Changing an antibody Fv against an LmrA/YxaF-like domain

An aspartate, the last of three in a row, stands out in this site: both chains of the starting antibody meet it, next to a stretch of hydrophobic helix surface. It belongs to the target, a transcriptional regulator LmrA/YxaF-like C-terminal domain-containing protein from Curtobacterium citreum.

Target sequence: MRQYFTDLVEALAGSLRRGGLPAGEAGERAIDAVATIQGALILARAHDDDATLSSILARVERRLLASHR

Starting Fv: VH: QVQLQESGPGLVKPSETLSLTCTVSGGSILGVNYYWGWIRQPPGKGLEWIGSIVLGVYTKYNPSLKSRVTISVDTSKNQFSLKMNSMTAADTAVYYCAREGSSGEVPSDNESGRALVYWGQGTLVTVSS VL: QSALTQPPSVSGAPGQRVAISCTGSSADVGGGDGVHWYQQLPRTAPKLLIYGNSNRASGVPDRFSGSQSGTSASLVITGLQPEDEADYFCQSWYGKSFILVFGTGTKVTVL

This is the structural model for those sequences.
Amino acid sequence: MRQYFTDLVEALAGSLRRGGLPAGEAGERAIDAVATIQGALILARAHDDDATLSSILARVERRLLASHR
Amino acid sequence: QVQLQESGPGLVKPSETLSLTCTVSGGSILGVNYYWGWIRQPPGKGLEWIGSIVLGVYTKYNPSLKSRVTISVDTSKNQFSLKMNSMTAADTAVYYCAREGSSGEVPSDNESGRALVYWGQGTLVTVSS
Amino acid sequence: QSALTQPPSVSGAPGQRVAISCTGSSADVGGGDGVHWYQQLPRTAPKLLIYGNSNRASGVPDRFSGSQSGTSASLVITGLQPEDEADYFCQSWYGKSFILVFGTGTKVTVL
């Protein structure tokens, strides 16, 4: 379980750094995204609602890719 | 850019377990909003979805196959895998791995309407004595 | 419903128009998720042609078009070419549960 979250945060933060984001900001965005993703998974399992999961994941993706300056 | 390639045995004996692996390059298996799927096609027949996994932990399966299918992820190898128990001759098919497109590849303005953009080349699995 | 219904085959001469229907329930076809279409050339993997009912994938000629109305979606090929001879499959996601449903497939023959 700990290794999964470490891998997920690094996958997202690494992608953001390769896109040009400073390491501190990339880390912060990655952690926020991971938290949102866990909430989305909880909701999907609780309500058997994969459409809501997909919607939240799409918004997380757009937020991660958004231009920043 | 993203490439998928199936690997595994081409021949499986009846009642045994099929194990296939899809190796992903050009993108992370843990990428947000990416659904990684297995689809099969018996020779001369149509396409049948087997199941999908997202974020390495959330799986959905074709209800007709659910009892004998497991999809899992190996993050260290950037791979996802299919196990299918109790194989019979009816399971002889070409097996494909595929990924749903994301923003910029196939815009996802609709939460559930995403298309399968990236496909592996397929691997034939024959179930025979 | 475990599959979307398509005609088994359609045919046309070069330059002609052919249409392929894809019929299911309103939850499958008209439920807002959109219908996707794939072309499969002999002994190759399927390739995305149309997504979200009517949007052409990158590199797909404009002689391919799609539409949806009610419980039916349609793929139309105008100006039929010999290289269009292939199998064509529609696909949708069933409701909120992410159950993927393919059509039964249509073989297009160019005469």
């Amino acid at each position: 379980m700990r290794q999964y979250f470490t891998d997920l945060v690094e996958a997202l933060a690494g992608s953001l750094r390769r896109g040009g984001l400073p390491a501190g900001e990339a880390g912060e965005r990655a952690i926020d995204a991971v938290a949102t993703i866990q909430g989305a998974l909880i909701l999907a399992r609780a309500h058997d609602d994969d459409a809501t999961l997909s919607s939240i994941l799409a918004r997380v993706e757009r937020r991660l890719l958004a231009s920043h300056r | 850019q993203v490439q998928l390639q199936e690997s595994g045995p081409g021949l499986v004996k009846p009642s045994e377990t099929l194990s296939l692996t899809c190796t992903v390059s050009g993108g992370s298996i843990l990428g947000v909003n990416y659904y990684w799927g297995w689809i099969r096609q018996p020779p001369g027949k149509g396409l049948e979805w087997i199941g999908s996994i997202v974020l390495g932990v959330y799986t959905k399966y074709n209800p007709s196959l659910k009892s004998r299918v497991t999809i899992s992820v190996d993050t260290s190898k950037n791979q996802f895998s299919l196990k299918m128990n109790s194989m019979t001759a009816a399971d002889t098919a070409v097996y494909y791995c595929a990924r749903e497109g994301s923003s910029g590849e196939v815009p996802s303005d609709n939460e559930s309407g995403r298309a399968l953009v990236y496909w592996g080349q397929g691997t034939l699995v024959t179930v025979s004595s | 419903q475990s599959a979307l219904t398509q005609p088994p085959s359609v045919s046309g001469a070069p330059g002609q128009r052919v249409a392929i229907s894809c019929t299911g329930s309103s939850a499958d076809v008209g439920g807002g998720d959109g219908v996707h279409w794939y072309q499969q050339l002999p002994r190759t993997a399927p390739k995305l042609l149309i997504y979200g009912n009517s949007n052409r994938a990158s590199g797909v000629p404009d002689r391919f078009s799609g539409s949806q109305s009610g419980t039916s979606a349609s793929l139309v090929i105008t100006g039929l070419q010999p290289e269009d001879e292939a199998d064509y499959f529609c696909q949708s996601w069933y409701g909120k549960s992410f159950i993927l449903v393919f059509g039964t497939g249509t073989k297009v023959t160019v005469l």

All structures and binding outcomes here are computed predictions, not measurements. Numbering is sequential along each chain, and binder residues are marked heavy or light. Each step starts from the best design so far, called the parent.

Step 1. Does changing heavy tyrosine 35 to histidine weaken or strengthen predicted binding?

Result: It weakens it greatly. Heavy Tyr35, in CDR-H1, only grazes target Leu53, Ser54 and Leu57, yet the variant cannot be placed reliably on the target. Such faint contacts do not explain the loss; the tyrosine may help shape the binding loops.

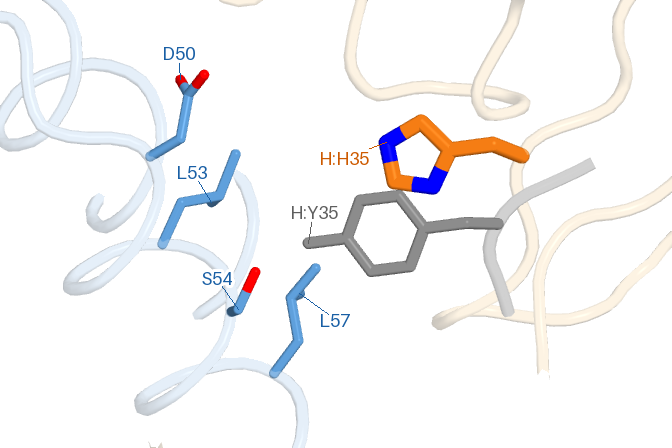
Heavy tyrosine 35 (gray) to histidine (orange), with target Asp50, Leu53, Ser54 and Leu57 in blue. In every panel, a dashed line is a polar contact in that particular model; the description keeps to bonds found in a majority of the models.

Step 2. Is modelled binding tighter or looser after changing heavy leucine 55 to isoleucine?

Result: Much looser. In CDR-H2, heavy Leu55 rests against target Ile37 and Leu57 and makes a backbone hydrogen bond to Tyr4. The variant's position is uncertain. Isoleucine is similarly hydrophobic but branches nearer the backbone, so shape probably matters here.

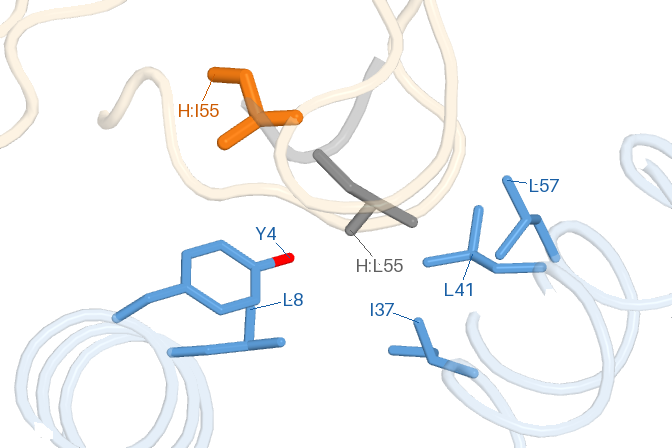
Heavy leucine 55 to isoleucine, overlaid on the parent's pose beside target Tyr4, Ile37 and Leu57.

Step 3. Suppose heavy tyrosines 35 and 58 both change to isoleucine, and light phenylalanine 98 to tyrosine. Is that a predicted upgrade?

Result: No, a large downgrade. Heavy Tyr58, in CDR-H2, lies against target Leu41, Ala44, Arg45 and Leu53 and hydrogen-bonds to Asp50. Light Phe98, in CDR-L3, touches target Asp50 and Ser54. Isoleucine's side chain cannot supply that hydrogen bond, but no dependable complex emerges and no single change can be blamed.

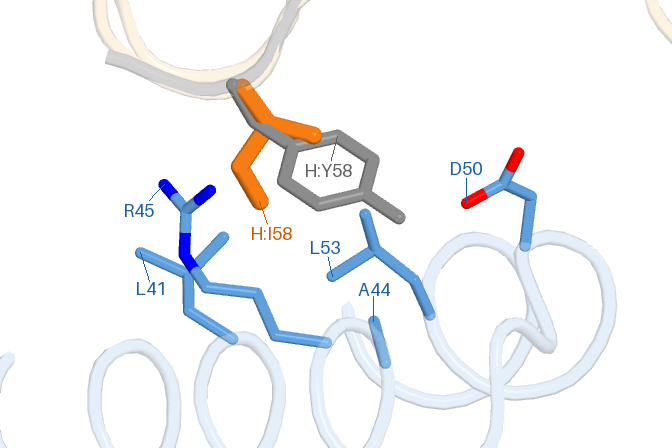
Heavy tyrosine 58 to isoleucine, overlaid on the parent's pose beside target Leu41, Ala44, Arg45, Asp50 and Leu53.

Step 4. Is changing heavy leucine 55 to phenylalanine, heavy tyrosine 58 to histidine and heavy glutamate 111 to aspartate a gain or a loss?

Result: A large predicted loss, with no trustworthy binding arrangement. Heavy Glu111, in CDR-H3, has no stable contact to lose. A bulkier residue beside target Ile37 or a shorter one facing Asp50 could be responsible, though the effects are not separated.

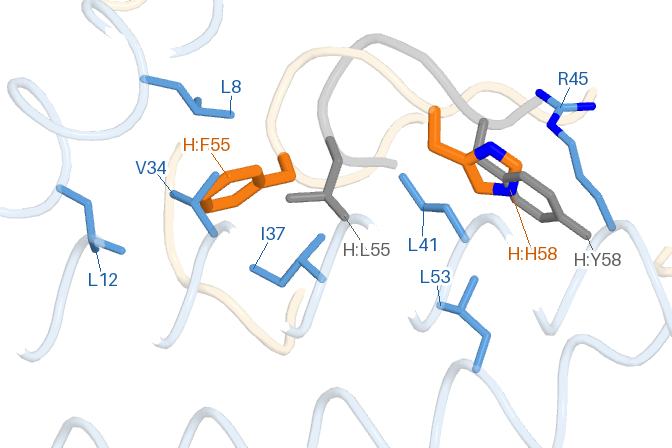
Heavy tyrosine 58 to histidine and leucine 55 to phenylalanine, with target Leu8, Ile37, Leu41, Arg45 and Leu53.

Step 5. Should changing heavy leucine 30 to aspartate, heavy serine 103 to arginine and light lysine 96 to threonine count as a gain of binding?

Result: No, predicted binding falls sharply. In the parent, heavy Leu30 of CDR-H1 touches target Asp7 and Leu8, light Lys96 of CDR-L3 bonds backbone to backbone with target Asp50 and Ala51, and heavy Ser103 has no lasting contact. The new contacts cannot be trusted, but repulsion between heavy Asp30 and target Asp7 is one possible cause.

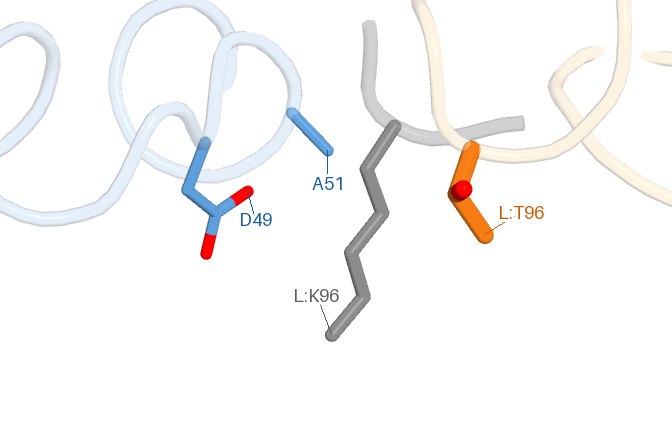
Light lysine 96 to threonine, overlaid on the parent's pose beside target Asp49 and Ala51.

Step 6. Does changing heavy glutamate 111 to leucine weaken or strengthen predicted binding?

Result: Neither; it holds steady, and the parent stays. Neither side chain engages the target consistently, which may explain why the charge is dispensable. Elsewhere, heavy Val32 gains contact with target Ile37, and heavy Val57 loses its backbone hydrogen bond to target Arg45.

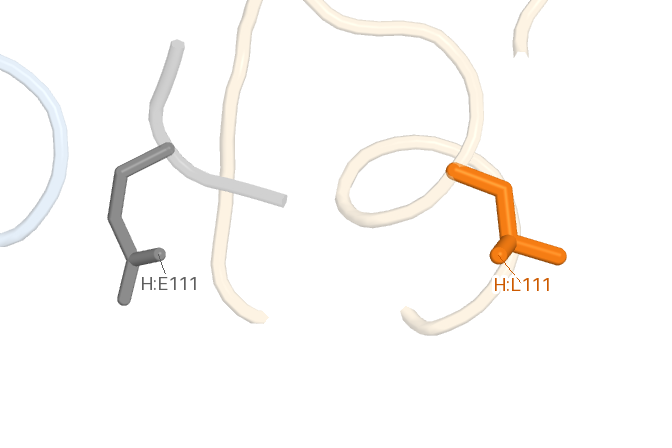
Heavy glutamate 111 to leucine, with the parent overlaid on the new pose and no target residue close enough to draw.

Step 7. Is modelled binding tighter or looser after changing heavy tyrosine 35 to methionine?

Result: Much looser, and the Fv has no clear placement. Neither flexible methionine nor the smaller histidine ring replaces the tyrosine near target Leu53, suggesting that its large ring, its hydroxyl or both matter.

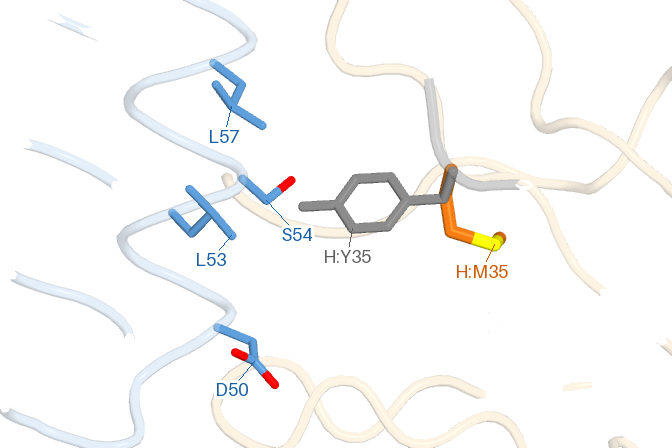
Heavy tyrosine 35 to methionine, overlaid on the parent's pose beside target Asp50, Leu53, Ser54 and Leu57.

Step 8. Suppose heavy tyrosine 58 changes to arginine. Is that a predicted upgrade?

Result: Yes, an upgrade, and it becomes the parent. Heavy Arg58 keeps the packing against target Leu41 and Ala44 and trades a hydrogen bond to Asp50 for salt bridges with Asp48 and Asp50. Its long stem and positive tip seem to suit a hydrophobic surface bordered by acids. Heavy Tyr35 now hydrogen-bonds to target Asp50, while heavy Val57 meets target Leu41 and loses its bond to Arg45.

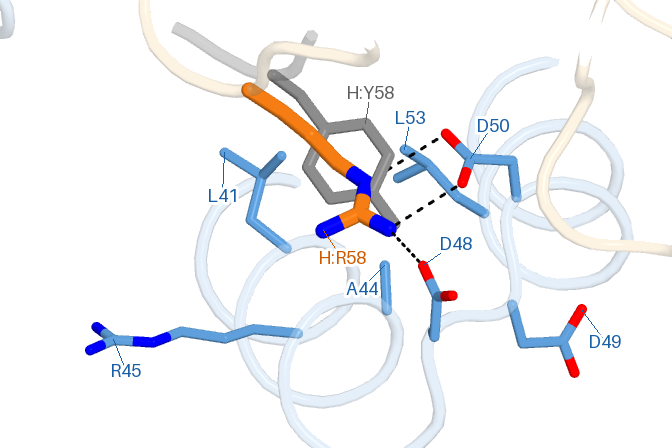
Heavy tyrosine 58 to arginine, with target Leu41, Ala44, Asp48 and Asp50.

Step 9. Is changing heavy asparagine 33 to isoleucine, heavy tyrosine 35 to alanine and heavy arginine 58 to leucine a gain or a loss?

Result: A large predicted loss, leaving the complex poorly defined. Heavy Asn33, in CDR-H1, only skims the target, but the other changes remove side chains that bond to target Asp48 and Asp50. Leaving those acids short of partners is a plausible cause.

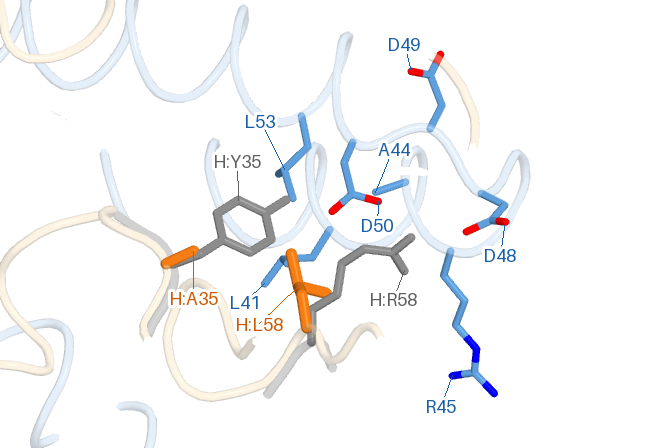
Heavy arginine 58 to leucine and tyrosine 35 to alanine, overlaid on the parent's pose beside target Leu41, Asp48 and Asp50.

Step 10. Should changing light serine 97 to aspartate count as a gain of binding?

Result: No, it loses predicted binding. Light Ser97, in CDR-L3, brushes target Asp48 and Asp50, whereas the aspartate keeps no stable contact, probably because like charges repel. Heavy Tyr35 and light Lys96 also lose their hydrogen bonds to target Asp50.

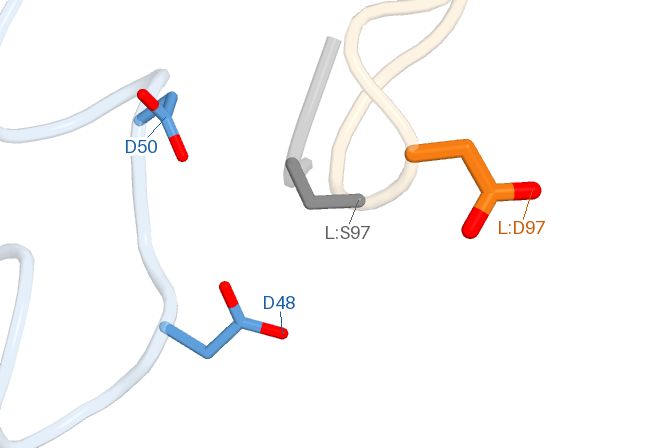
Light serine 97 to aspartate, with target Asp48 and Asp50.

Step 11. Does changing heavy glycine 56 to glutamine, heavy lysine 60 to arginine and light phenylalanine 98 to tyrosine weaken or strengthen predicted binding?

Result: Neither, so the parent stays. In CDR-H2, heavy Gln56 just reaches target Tyr4, and heavy Arg60 preserves the lysine's salt bridges with target Asp48 and Asp50. Light Tyr98 still touches target Asp50 but no longer Ala51 or Ser54. The preserved charge pairing may be why little changes.

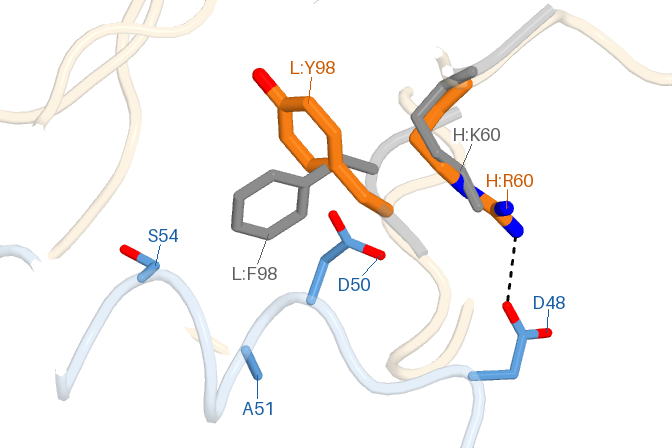
Light phenylalanine 98 to tyrosine and heavy lysine 60 to arginine, with target Asp48, Asp50, Ala51 and Ser54.

Step 12. Is modelled binding tighter or looser after changing heavy asparagine 33 to leucine, heavy valine 57 to isoleucine and heavy arginine 58 to leucine?

Result: Much looser, with no reliable fit to inspect. Heavy Leu58 cannot form salt bridges with target Asp48 and Asp50, a likely cost. Enlarging heavy Val57 against target Tyr4 and Leu41, or making heavy position 33 nonpolar, may also contribute.

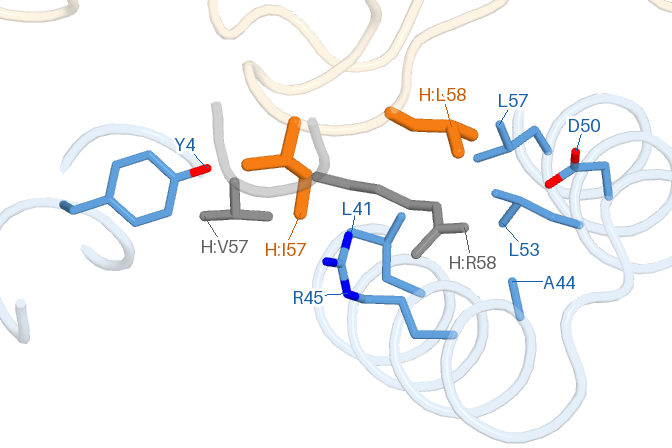
Heavy arginine 58 to leucine and valine 57 to isoleucine, with target Tyr4, Leu41, Ala44 and Asp50.

Step 13. Suppose heavy asparagine 33 changes to lysine. Is that a predicted upgrade?

Result: No, more of a wash, and the parent stays. The asparagine grazes target Ser54, Leu57, Ala58 and Glu61; the lysine lies against Ala58 and forms a salt bridge with Glu61. The cost of drawing charges out of water may offset the new attraction.

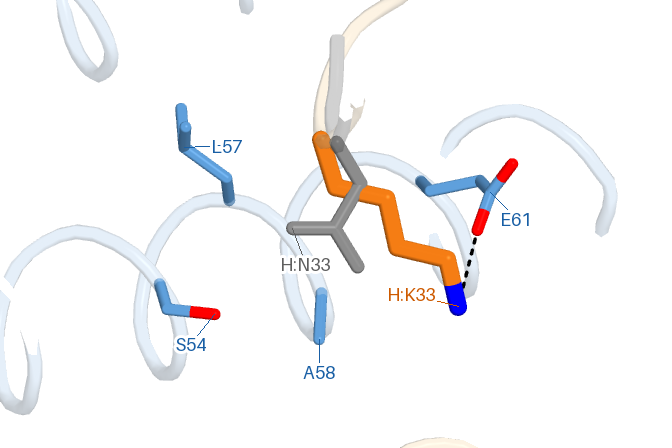
Heavy asparagine 33 to lysine, with target Ser54, Leu57, Ala58 and Glu61.

Step 14. Is changing heavy valine 32 to isoleucine, heavy asparagine 33 to lysine and heavy glycine 104 to proline a gain or a loss?

Result: A predicted gain, and all three changes carry forward. Heavy Val32 touches target Ile37 and Leu57, whereas the larger isoleucine meets Val60 and Glu61. Heavy Lys33 again pairs with target Glu61. Heavy position 104 has no stable contact either way, though proline might stiffen CDR-H3. Since lysine alone is neutral, the gain seems to need at least one of its companions.

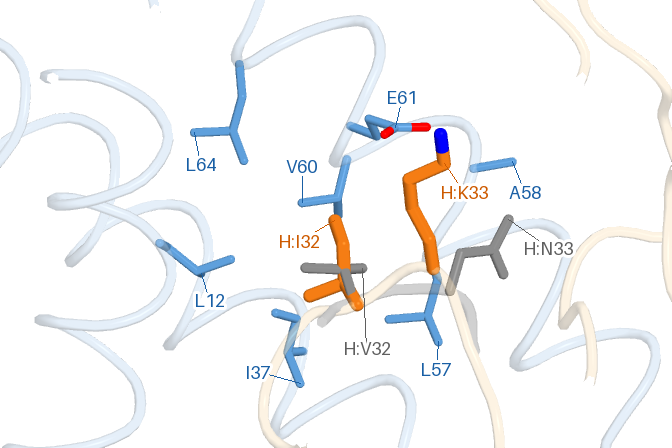
Heavy valine 32 to isoleucine and asparagine 33 to lysine, with target Ile37, Leu57, Val60 and Glu61.

Step 15. Should changing heavy lysine 33 to leucine count as a gain of binding?

Result: No, it loses predicted binding. The leucine lies against target Leu57, Ala58 and Glu61 but gives up the salt bridge. Because asparagine and lysine fare alike in step 13, the cost may come partly from placing a nonpolar group beside target Glu61.

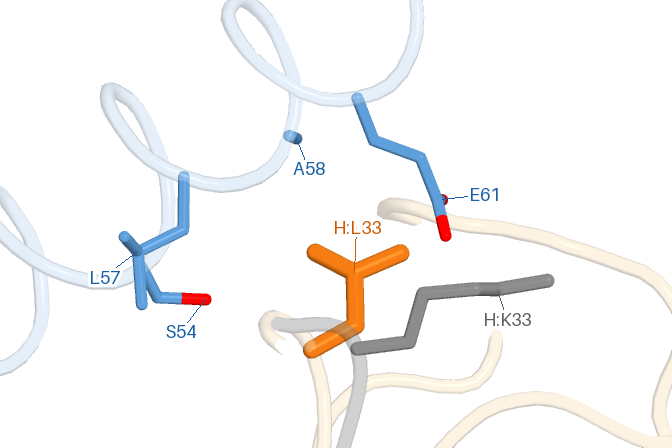
Heavy lysine 33 to leucine, with target Ser54, Leu57, Ala58 and Glu61.

Step 16. Does changing light aspartate 33 to glycine, light phenylalanine 98 to threonine and light leucine 100 to alanine weaken or strengthen predicted binding?

Result: It strengthens it, and the changes are kept. Light Thr98 touches target Asp48 and Asp50, where phenylalanine covers Asp50, Ala51 and Ser54. Light positions 33 (CDR-L1) and 100 (CDR-L3) make no lasting contact before or after. The Fv shifts: heavy Leu30 reaches target Tyr4, and heavy Ile32 reaches target Leu8 and Ile37. In exchange, target Tyr4 loses its hydrogen bond with heavy Leu55 and its contact with heavy Val57, and heavy Lys60 no longer pairs with target Asp50. Smaller side chains may permit this reseating, but no change is isolated.

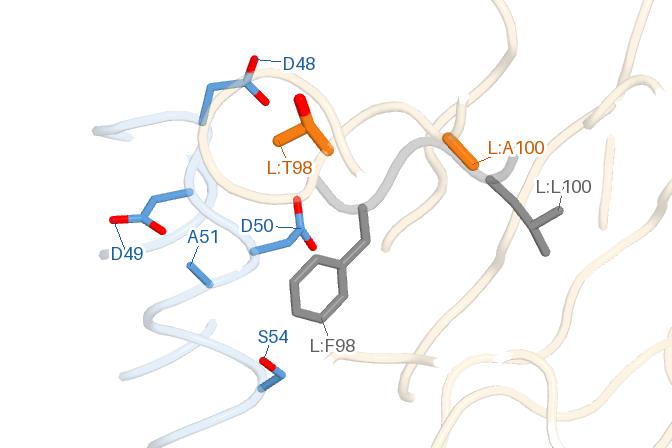
Light phenylalanine 98 to threonine and leucine 100 to alanine, with target Asp48, Asp49, Asp50, Ala51 and Ser54.

The best design combines steps 8, 14 and 16. Its predicted binding is far better than that of the starting Fv, and its interface is modelled with confidence.

Final Fv: VH: QVQLQESGPGLVKPSETLSLTCTVSGGSILGIKYYWGWIRQPPGKGLEWIGSIVLGVRTKYNPSLKSRVTISVDTSKNQFSLKMNSMTAADTAVYYCAREGSSPEVPSDNESGRALVYWGQGTLVTVSS VL: QSALTQPPSVSGAPGQRVAISCTGSSADVGGGGGVHWYQQLPRTAPKLLIYGNSNRASGVPDRFSGSQSGTSASLVITGLQPEDEADYFCQSWYGKSTIAVFGTGTKVTVL

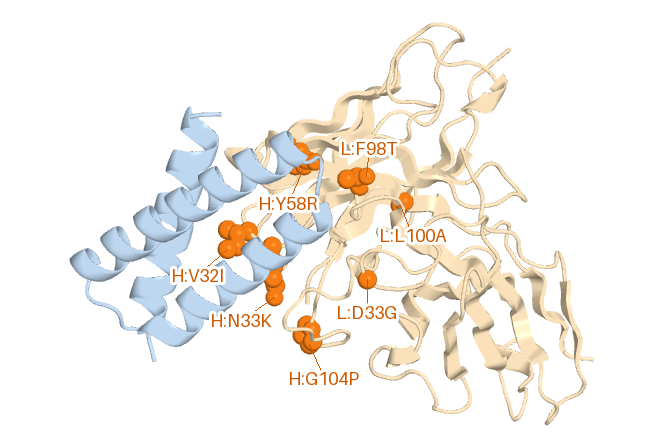
The whole final complex, with the target pale blue, the binder pale orange and side chains that differ from the start as orange spheres.

At target Asp48 and Asp50, the predictions favor positive charges and hydrogen-bond donors: arginine at heavy 58, lysine or arginine at heavy 60, and tyrosine at heavy 35. The backbone of light Lys96 bonds to target Asp50 and Ala51, with small, uncharged light Ser97 and Thr98 alongside.

On the target helices, around Tyr4, Leu8, Ile37, Leu41, Leu57 and Val60, they favor aliphatic side chains: heavy Leu30, Ile32, Leu55 and Val57. Polar partners complete the interface, with heavy Lys33 at target Glu61 and heavy Thr75, in the framework, at target Asp7.

The predictions argue against an acid at light 97, leucine at heavy 33, and replacing heavy Tyr35 or Leu55, even with a similar residue. Isoleucine, leucine and histidine at heavy 58 also look unfavorable, though they appear only alongside other changes.